The target is a bacterial protein containing a YbaK/aminoacyl-tRNA synthetase-associated domain. The site addressed here combines strand residues, a helical stretch and neighbouring loops, with aromatic side chains lying near basic ones.

Target sequence, which may cover only one domain: MNNELELKIDLEVIDLPVMAEGEYDEIARVLDVPIEAVVRVTLFRCNGGFLAMITSANRRLNFAATFSKTKLQWCAVPNEEEMRELGTVDGTNPFFLATNQRVQMIIDAKLLEQKNIVVLLGDHRAIKTTLNHFMVGTMPKVQGGISLPKKFD

Starting design, a 68-residue minibinder: SRPREEIARRVRAAARRVPDVPEEVIRSTVEALVKFYDPVGYSVEELKRGLDEDELAKFVEGAKRHQQ

Predicted structure:
């Protein structure tokens, strides 16, 4: 397999159609990727700074396990001032968040089953990349058991 | 919805075990748990089993300390 072709694909920024952030099923459909490969970033204000949870877009977060495994004392939804101090509008771009030392990044071990992923950059842009490139670029801590399969009820 | 109401009920129950919790801390805690659980994806029964009151009280106490 040609590594230059795969690297070229991994680095390509894609303009998404006019759709709201959080429309992960539509993003997966437009980009022709499984929903499990679309990365969701969820940002919390917490003790000592912020926590960014990185999961597949179609999985639910597991509070009890996250709280236990990360030794959180508390968390909250960041307010506008906190978001402005981070320099982010919506907290979705993990490559940007990873540049801030006050942001603790954890990645759900289940996401590591994906070799190729889609990462949202904000402002209707995404990148297809490899999990390995993502891990090198963001250096998150791997946590098992912080997500659950989505249910309909 | 019922799942969101269950989260709120459980947080308020836990908050009664912590002295002098401001209403804003309660609401902020509910918002954080709603964001964690995405209530559309959890049943009321899953929330009842997954929201340990002792752990919630510690969470509420932590949130109180950091807001004040």
């Amino acid at each position: 397999m040609n590594n230059e072709l795969e690297l070229k694909i991994d680095l390509e920024v894609i303009d998404l159609p006019v759709m709201a952030e959080g429309e992960y099923d539509e993003i997966a459909r437009v980009l022709d990727v499984p929903i499990e490969a679309v990365v969701r970033v969820t940002l919390f204000r917490c003790n000592g700074g912020f926590l960014a949870m990185i999961t597949s877009a179609n999985r639910r977060l597991n509070f009890a396990a996250t709280f236990s495994k990360t030794k959180l004392q508390w968390c909250a939804v960041p307010n506008e001032e906190e978001m402005r101090e981070l320099g982010t509008v919506d907290g979705t771009n993990p490559f940007f968040l990873a540049t801030n030392q006050r942001v603790q990044m954890i990645i759900d071990a289940k996401l590591l089953e994906q070799k190729n992923i889609v990462v949202l950059l904000g402002d209707h842009r995404a990148i297809k990349t490899t999990l390995n490139h993502f891990m090198v670029g963001t250096m998150p801590k791997v946590q098992g058991g912080i997500s659950l399969p989505k249910k309909f009820d | 919805s019922r799942p969101r109401e269950e989260i709120a009920r459980r947080v308020r129950a836990a908050a009664r075990r912590v002295p002098d919790v401001p209403e804003e801390v309660i609401r902020s805690t509910v918002e954080a748990l709603v964001k964690f659980y995405d209530p559309v994806g959890y049943s009321v029964e899953e929330l009842k089993r997954g929201l340990d009151e002792d752990e919630l009280a510690k969470f509420v106490e932590g949130a109180k300390r950091h807001q004040q």

All structures and binding effects here are computed, not measured. Each candidate applies one or more swaps to the working design, the best binder so far, and is compared with it.

At the outset, the binder's helix 2 places F36 among the target's F44, M53, L61, F63, T66 and C75. Helix 4 lies against the target's F63, F67 and W74, while a binder loop and helix 3 meet the target's R60.

## Candidate 1: K35V, V40E

For K35V with V40E, the predicted binding call is an improvement over the starting design. The binder's K35, in helix 2, lies against the target's T42, F44 and V77 and hydrogen bonds to the backbone of L43. Valine keeps only the F44 contact. Binder loop position 40 has no lasting target contact before or after.

A compact nonpolar side chain may suit the F44 ring better than a lysine, whose charge is costly to bury, though neither swap is tested alone. Both enter the working design.

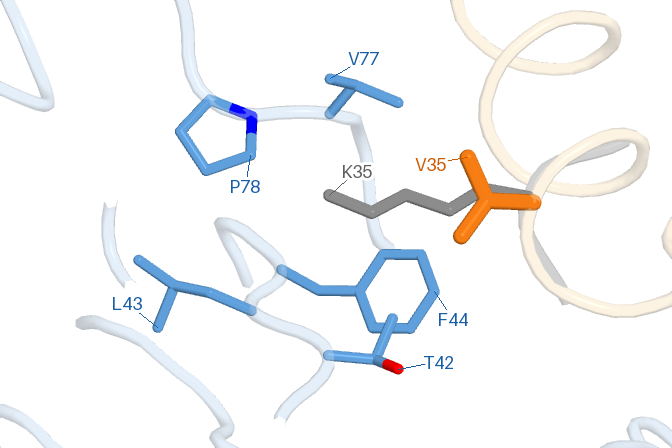
K35V beside the target's T42, L43, F44 and V77, with the old side chain gray, the new one orange and target residues blue. Dashes in these pictures mark polar contacts in a single prediction; the text follows the consensus of the predictions, so the two can differ.

## Candidate 2: R17Q, H66G

Modelling R17Q with H66G suggests better binding to the target. Binder position 17, in helix 1, stays clear of the target either way. In helix 4, H66 rests on the target's W74, which glycine only grazes, while the binder's A63 now settles against that ring.

Removing the histidine may let the helix sit differently on W74, but the contacts do not clearly explain the gain. Both swaps are carried forward.

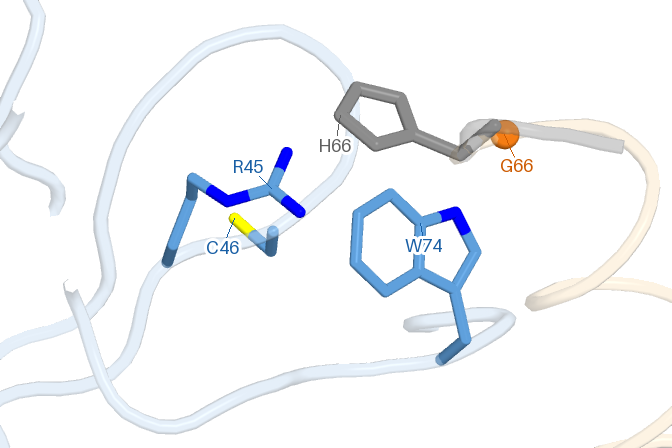
H66G with the target's R45, C46 and W74.

## Candidate 3: Y37I, G41L, E46L, K58E

Introduced into this binder, Y37I, G41L, E46L and K58E are predicted to be a large setback for binding. In the working design, Y37 touches the target's F63, the G41 backbone hydrogen bonds to its R60, and E46 forms a salt bridge with R60 and meets F152. The binder's K58 merely brushes the target's Q73.

The candidate has no reliable modelled placement, so its contacts are unknown. Losing an acidic partner for R60 or stiffening a glycine-containing loop could each matter. The swaps are dropped.

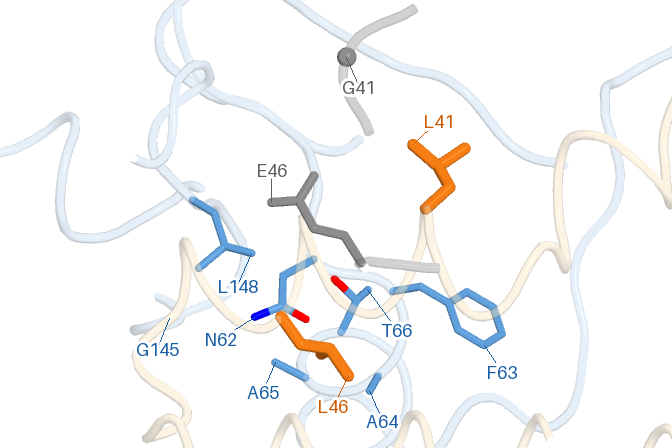
E46L and G41L, laid onto the earlier design's pose, with target residues including N62, F63, T66 and L148.

## Candidate 4: Y37L, F59H

From the prediction, it would seem that Y37L with F59H leaves affinity for the target lower. Leucine at binder position 37 still touches the target's F63. In helix 4, histidine keeps phenylalanine's contacts with the target's F63, F67 and W74, and trades packing on C75 for a hydrogen bond to its backbone.

Elsewhere, the binder's D38 gains salt bridges with the target's R40 and K150, and its L56 reaches F63. However, the binder's G41 and Y42 lose their hydrogen bonds to the target's R60 and L61, and F36 loses the target's M53. These losses may outweigh the gains, and the pair is not kept.

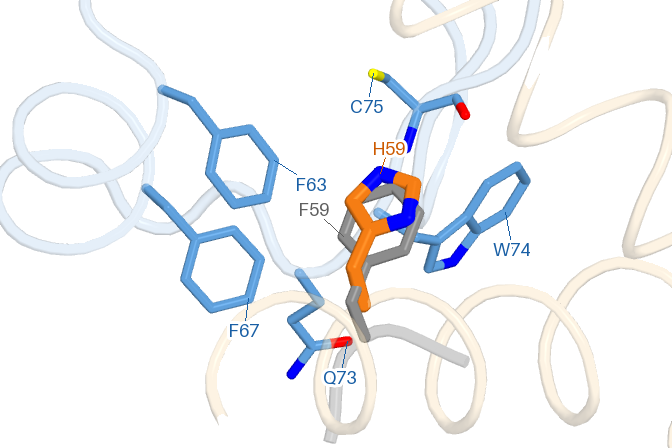
F59H among the target's F63, F67, W74 and C75.

## Candidate 5: A32V, F36M, F59H, Q67L

Carrying A32V, F36M, F59H and Q67L, the binder is expected to bind better than the working design. In helix 2, V32 adds the target's F44 to alanine's contacts with C75 and A76. M36 keeps the target's F44, L61, F63 and T66, gives up M53 and C75, reaches F67, and forms a backbone-to-backbone hydrogen bond with L61.

In helix 4, H59 again bonds to the target's C75 backbone, and L67 replaces glutamine against the target's W74. The binder's Y37 gains a backbone hydrogen bond to the target's R60, although Y42 loses its bond to L61 and E46 its salt bridge.

Closer nonpolar packing around a flexible methionine is a plausible reason, but no single swap can take the credit. All four join the working design.

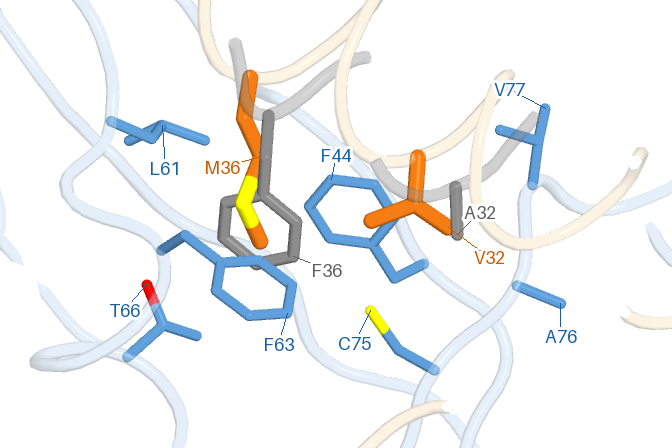
F36M and A32V with the target's F44, L61, F63, T66, C75 and A76.

## Candidate 6: L33Y, L56M, K58F, G66P

Binding is modelled for L33Y, L56M, K58F and G66P, which together hurt it severely. The binder's L33 and L56 both lie on the target's F63; tyrosine keeps that contact, but methionine loses it. F58 finds no stable partner, while P66 touches the target's W74. The binder's V32 shifts from the target's F44 to F63, M36 loses T66, and Y37 loses its bond to R60.

Proline cannot donate a backbone hydrogen bond and may distort helix 4, though any of these swaps could contribute. None is kept.

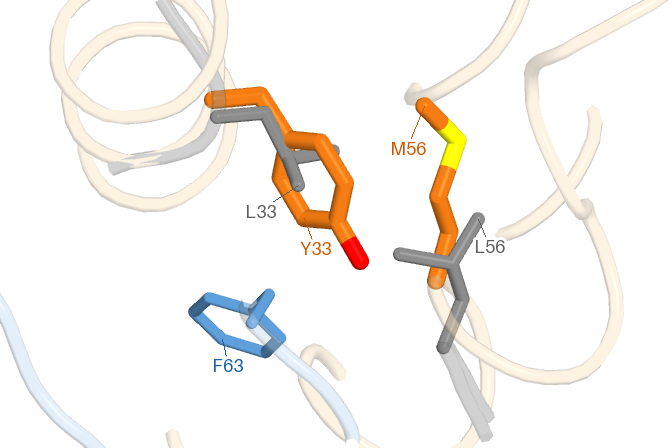
L33Y and L56M beside the target's F63.

## Candidate 7: K58R

For K58R, the computed binding call is about unchanged from the working design. Both lysine and arginine only skim the target's Q73 from helix 4. Exchanging one long, positive side chain for another at the rim probably alters little, and K58 stays.

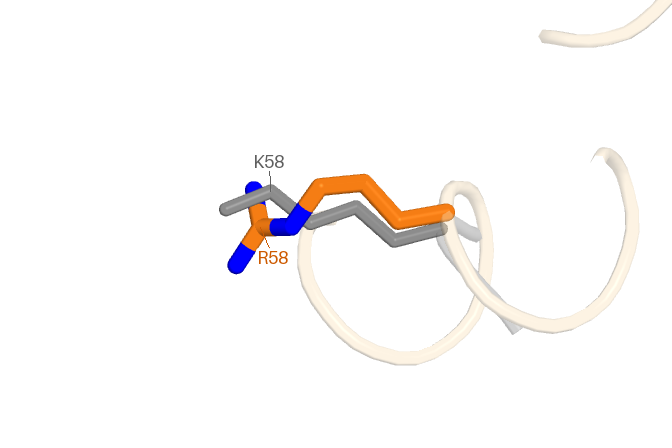
K58R, with no target residue close enough to be drawn.

## Candidate 8: S28V, E31K, L33Q, H59F

Modelling S28V, E31K, L33Q and H59F suggests much poorer binding to the target. Beforehand, the binder's S28 grazes the target's C75 and A76, E31 rests on V77, L33 on F63, and H59 bonds to the C75 backbone. Afterwards, the binder cannot be placed with confidence.

Glutamine puts a polar group where leucine covers an aromatic ring, and phenylalanine cannot make histidine's hydrogen bond. Earlier designs do bind in the models with F59, so that reversal alone is an uncertain explanation. The set is discarded.

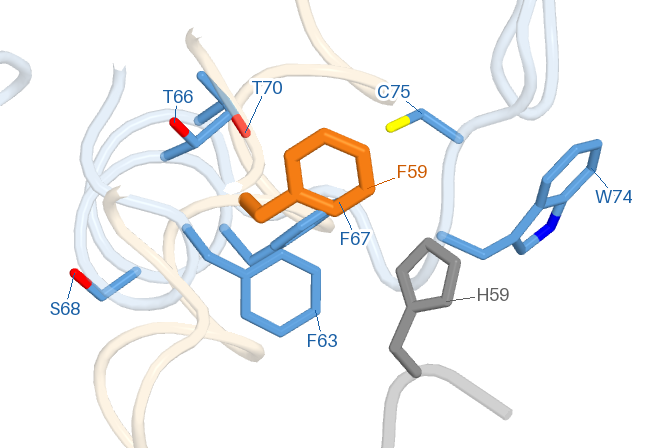
H59F, laid onto the earlier design's pose, with the target's F63, F67, W74 and C75.

## Candidate 9: E55N, G66S

Introduced into helix 4, E55N and G66S are a large predicted setback for binding. The binder's E55 lies against the target's A64, whereas the shorter asparagine only brushes F63 and A64. S66 gains contact with the target's W74, but the binder's A63 and L67 both lose it.

The binder's Y37 also loses its bond to the target's R60, and the binder's R49 comes near the like-charged target K151. The pattern suggests a shifted helix, with one new contact displacing established ones. Neither swap is retained.

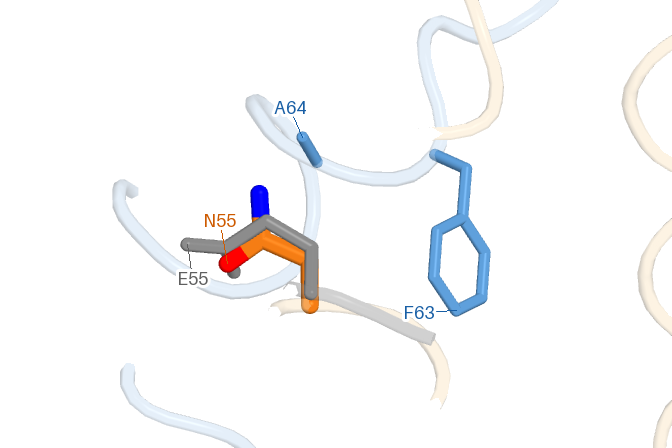
E55N next to the target's F63 and A64.

## Candidate 10: Y37L

In the model, it would seem that Y37L leaves affinity for the target about where it was. The binder's Y37, in helix 2, touches the target's F63 and L148 and bonds to R60 through its backbone. Leucine makes only glancing contact with R60, L61 and F63. The binder's V32 loses the target's F44 and its A63 loses W74, while D38 gains a salt bridge with the target's R40.

That bridge may offset the losses, and the tyrosine ring appears dispensable in this setting. With no clear gain, Y37 remains.

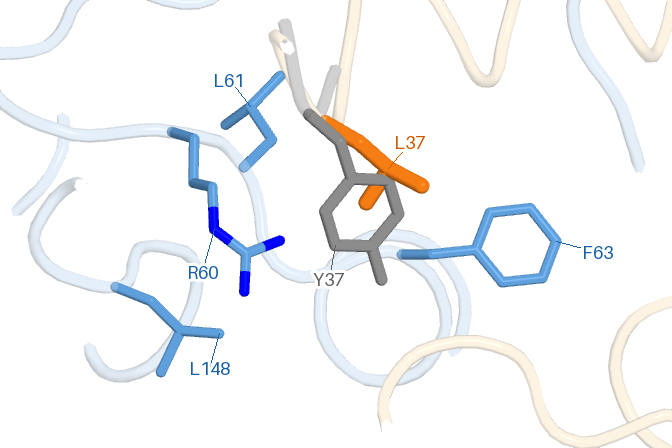
Y37L with the target's R60, L61, F63 and L148.

## Candidate 11: S28Q, G62L

Carrying S28Q and G62L, the binder is predicted to bind far worse than the working design. In helix 2, serine grazes the target's C75 and A76, and glutamine grazes only A76. In helix 4, G62 sits lightly by the target's W74, whereas leucine presses on Q73. The binder's V32 loses the target's F44.

Both swaps enlarge small residues at the interface edge, which may prop the helices away from the surface. They are set aside.

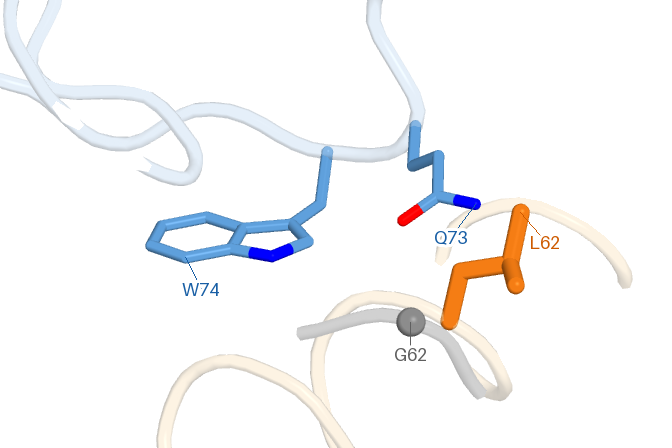
G62L beside the target's Q73 and W74.

## Candidate 12: E31S, Y42R, E46Q, L67I

Binding is computed for E31S, Y42R, E46Q and L67I, which together hurt it. Serine retains little of E31's contact with the target's V77. The binder's loop residue Y42 lies against the target's R60 and F152, and arginine replaces this packing with a positive charge close to R60. Q46 keeps the target's F152 and adds D153, and I67 stays on W74.

Repulsion between the arginines is a likely contributor, though it is not isolated. The working design stands.

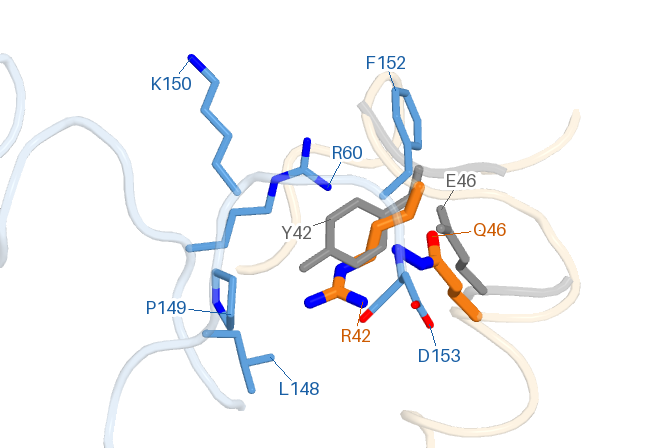
Y42R and E46Q with the target's R60, P149, K150, F152 and D153.

## Candidate 13: G50L

For G50L, the predicted binding call is an improvement over the working design. Glycine in helix 3 has no steady target partner, whereas leucine reaches the target's F152. The binder's V32 also gains the target's F63, and D38 forms a salt bridge with R60.

Leucine probably helps by covering aromatic surface, and it also favors a helix more than glycine does. As the only swap, it earns the credit and is carried forward.

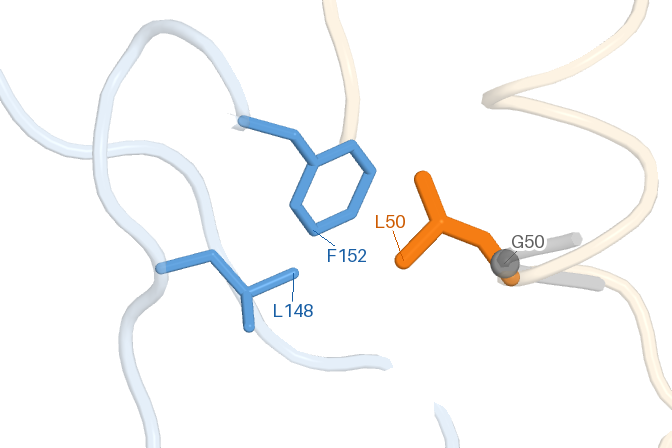
G50L near the target's L148 and F152.

## Candidate 14: M36L

Modelling M36L suggests far poorer binding to the target. Leucine keeps methionine's contacts with the target's F44, L61 and F63, but loses T66 and the backbone hydrogen bond with L61. The binder's V32 also loses the target's F63.

Both methionine and the original phenylalanine reach T66, so the shorter, branched leucine may fit this pocket badly despite being similarly hydrophobic. M36 is retained.

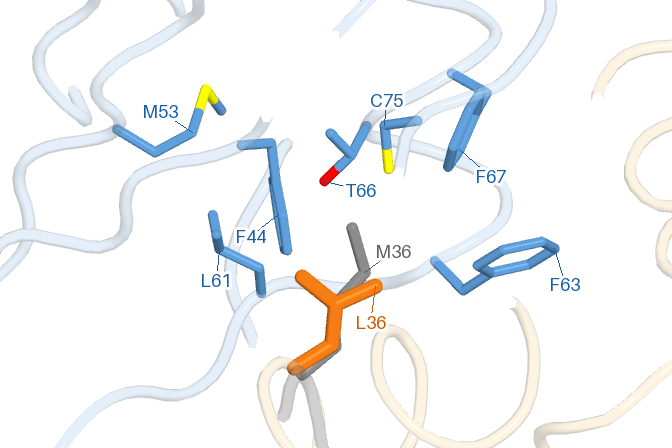
M36L among the target's F44, M53, L61, F63 and T66.

## Candidate 15: Y37H, G62Q, A63L, G66I

Introduced into this binder, Y37H, G62Q, A63L and G66I are expected to be a major setback for binding. In the working design, Y37 hydrogen bonds with the target's R60 and F63, while the binder's G62, A63 and G66 touch or skirt the target's W74. The candidate yields no trustworthy bound arrangement.

Enlarging these small helix 4 residues together may leave no room for the tryptophan, although Y37H could also contribute. The swaps are rejected.

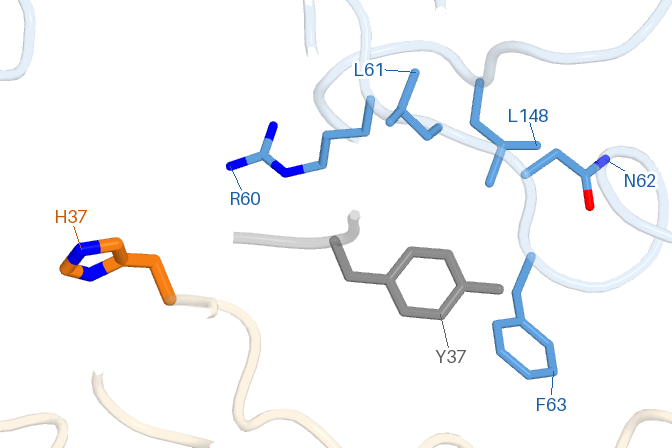
Y37H, laid onto the earlier design's pose, with the target's R60, L61, F63 and L148.

## Candidate 16: Y37V

By prediction, it would seem that Y37V leaves affinity for the target lower. Valine gives up tyrosine's hydrogen bonds and its packing on the target's F63 and L148, only brushing R60, L61 and F63. The binder's V32 loses the target's F44 and F63. New contacts from the binder's M36, D38 and Y42 to the target's F67, K150 and K151, respectively, apparently do not compensate.

Leucine makes similarly faint contacts yet is tolerated in candidate 10, so lost tyrosine contacts cannot be the whole explanation. Valine's branching next to the backbone may suit the helix less well, though the two swaps are made in different working designs. Y37 stays.

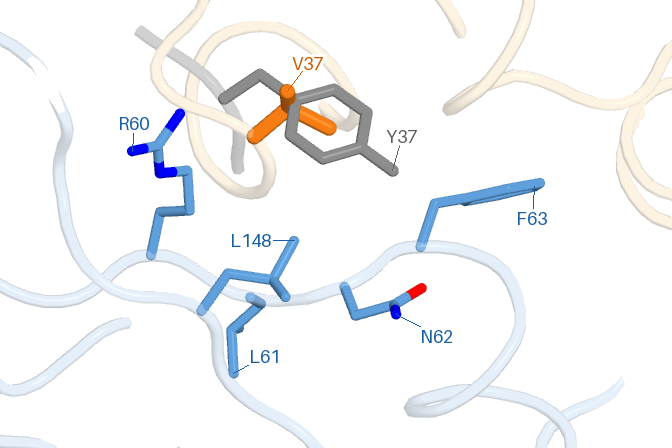
Y37V with the target's R60, L61, F63 and L148.

## What this target wants

The best design overall is candidate 13, which carries R17Q, A32V, K35V, F36M, V40E, G50L, F59H, H66G and Q67L. It has a confidently modelled interface and is predicted to bind far better than the starting design.

Final sequence: SRPREEIARRVRAAARQVPDVPEEVIRSTVEVLVVMYDPEGYSVEELKRLLDEDELAKHVEGAKRGLQ

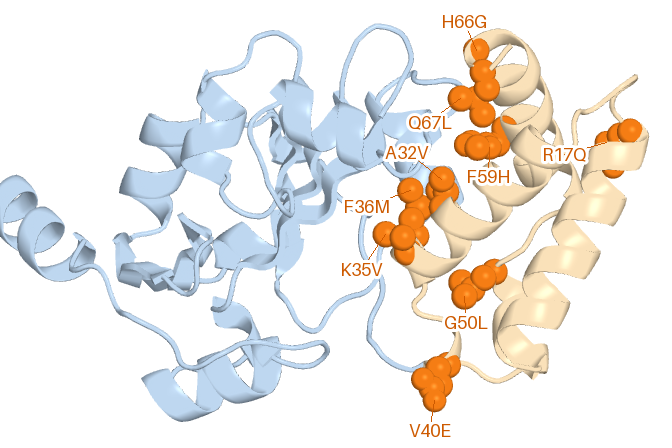
The whole final complex, with the target pale blue, the binder pale orange and side chains that differ from the start as orange spheres.

The predictions favor nonpolar cover for the target's aromatic residues. On binder helix 2, that means compact valines at 32 and 35 against the target's F44, leucine at 33 on F63, and methionine at 36 reaching between F44, L61, F63 and T66. Tyrosine at 37 adds packing and hydrogen bonds, though leucine is tolerated. On helix 3, leucine at 50 covers the target's F152, and the binder's D38 and Y42 give the target's R60 an acidic and an aromatic partner.

On helix 4, the favored arrangement has L56 on the target's F63, H59 bonding to the C75 backbone, and A63 and L67 against W74, with glycines at 62 and 66.

The predictions argue most directly against leucine at binder position 36 and valine at 37. More tentatively, since the evidence comes from combined swaps, they disfavor positive charge beside the target's R60, proline in helix 4, and added bulk at the small binder positions around the target's W74.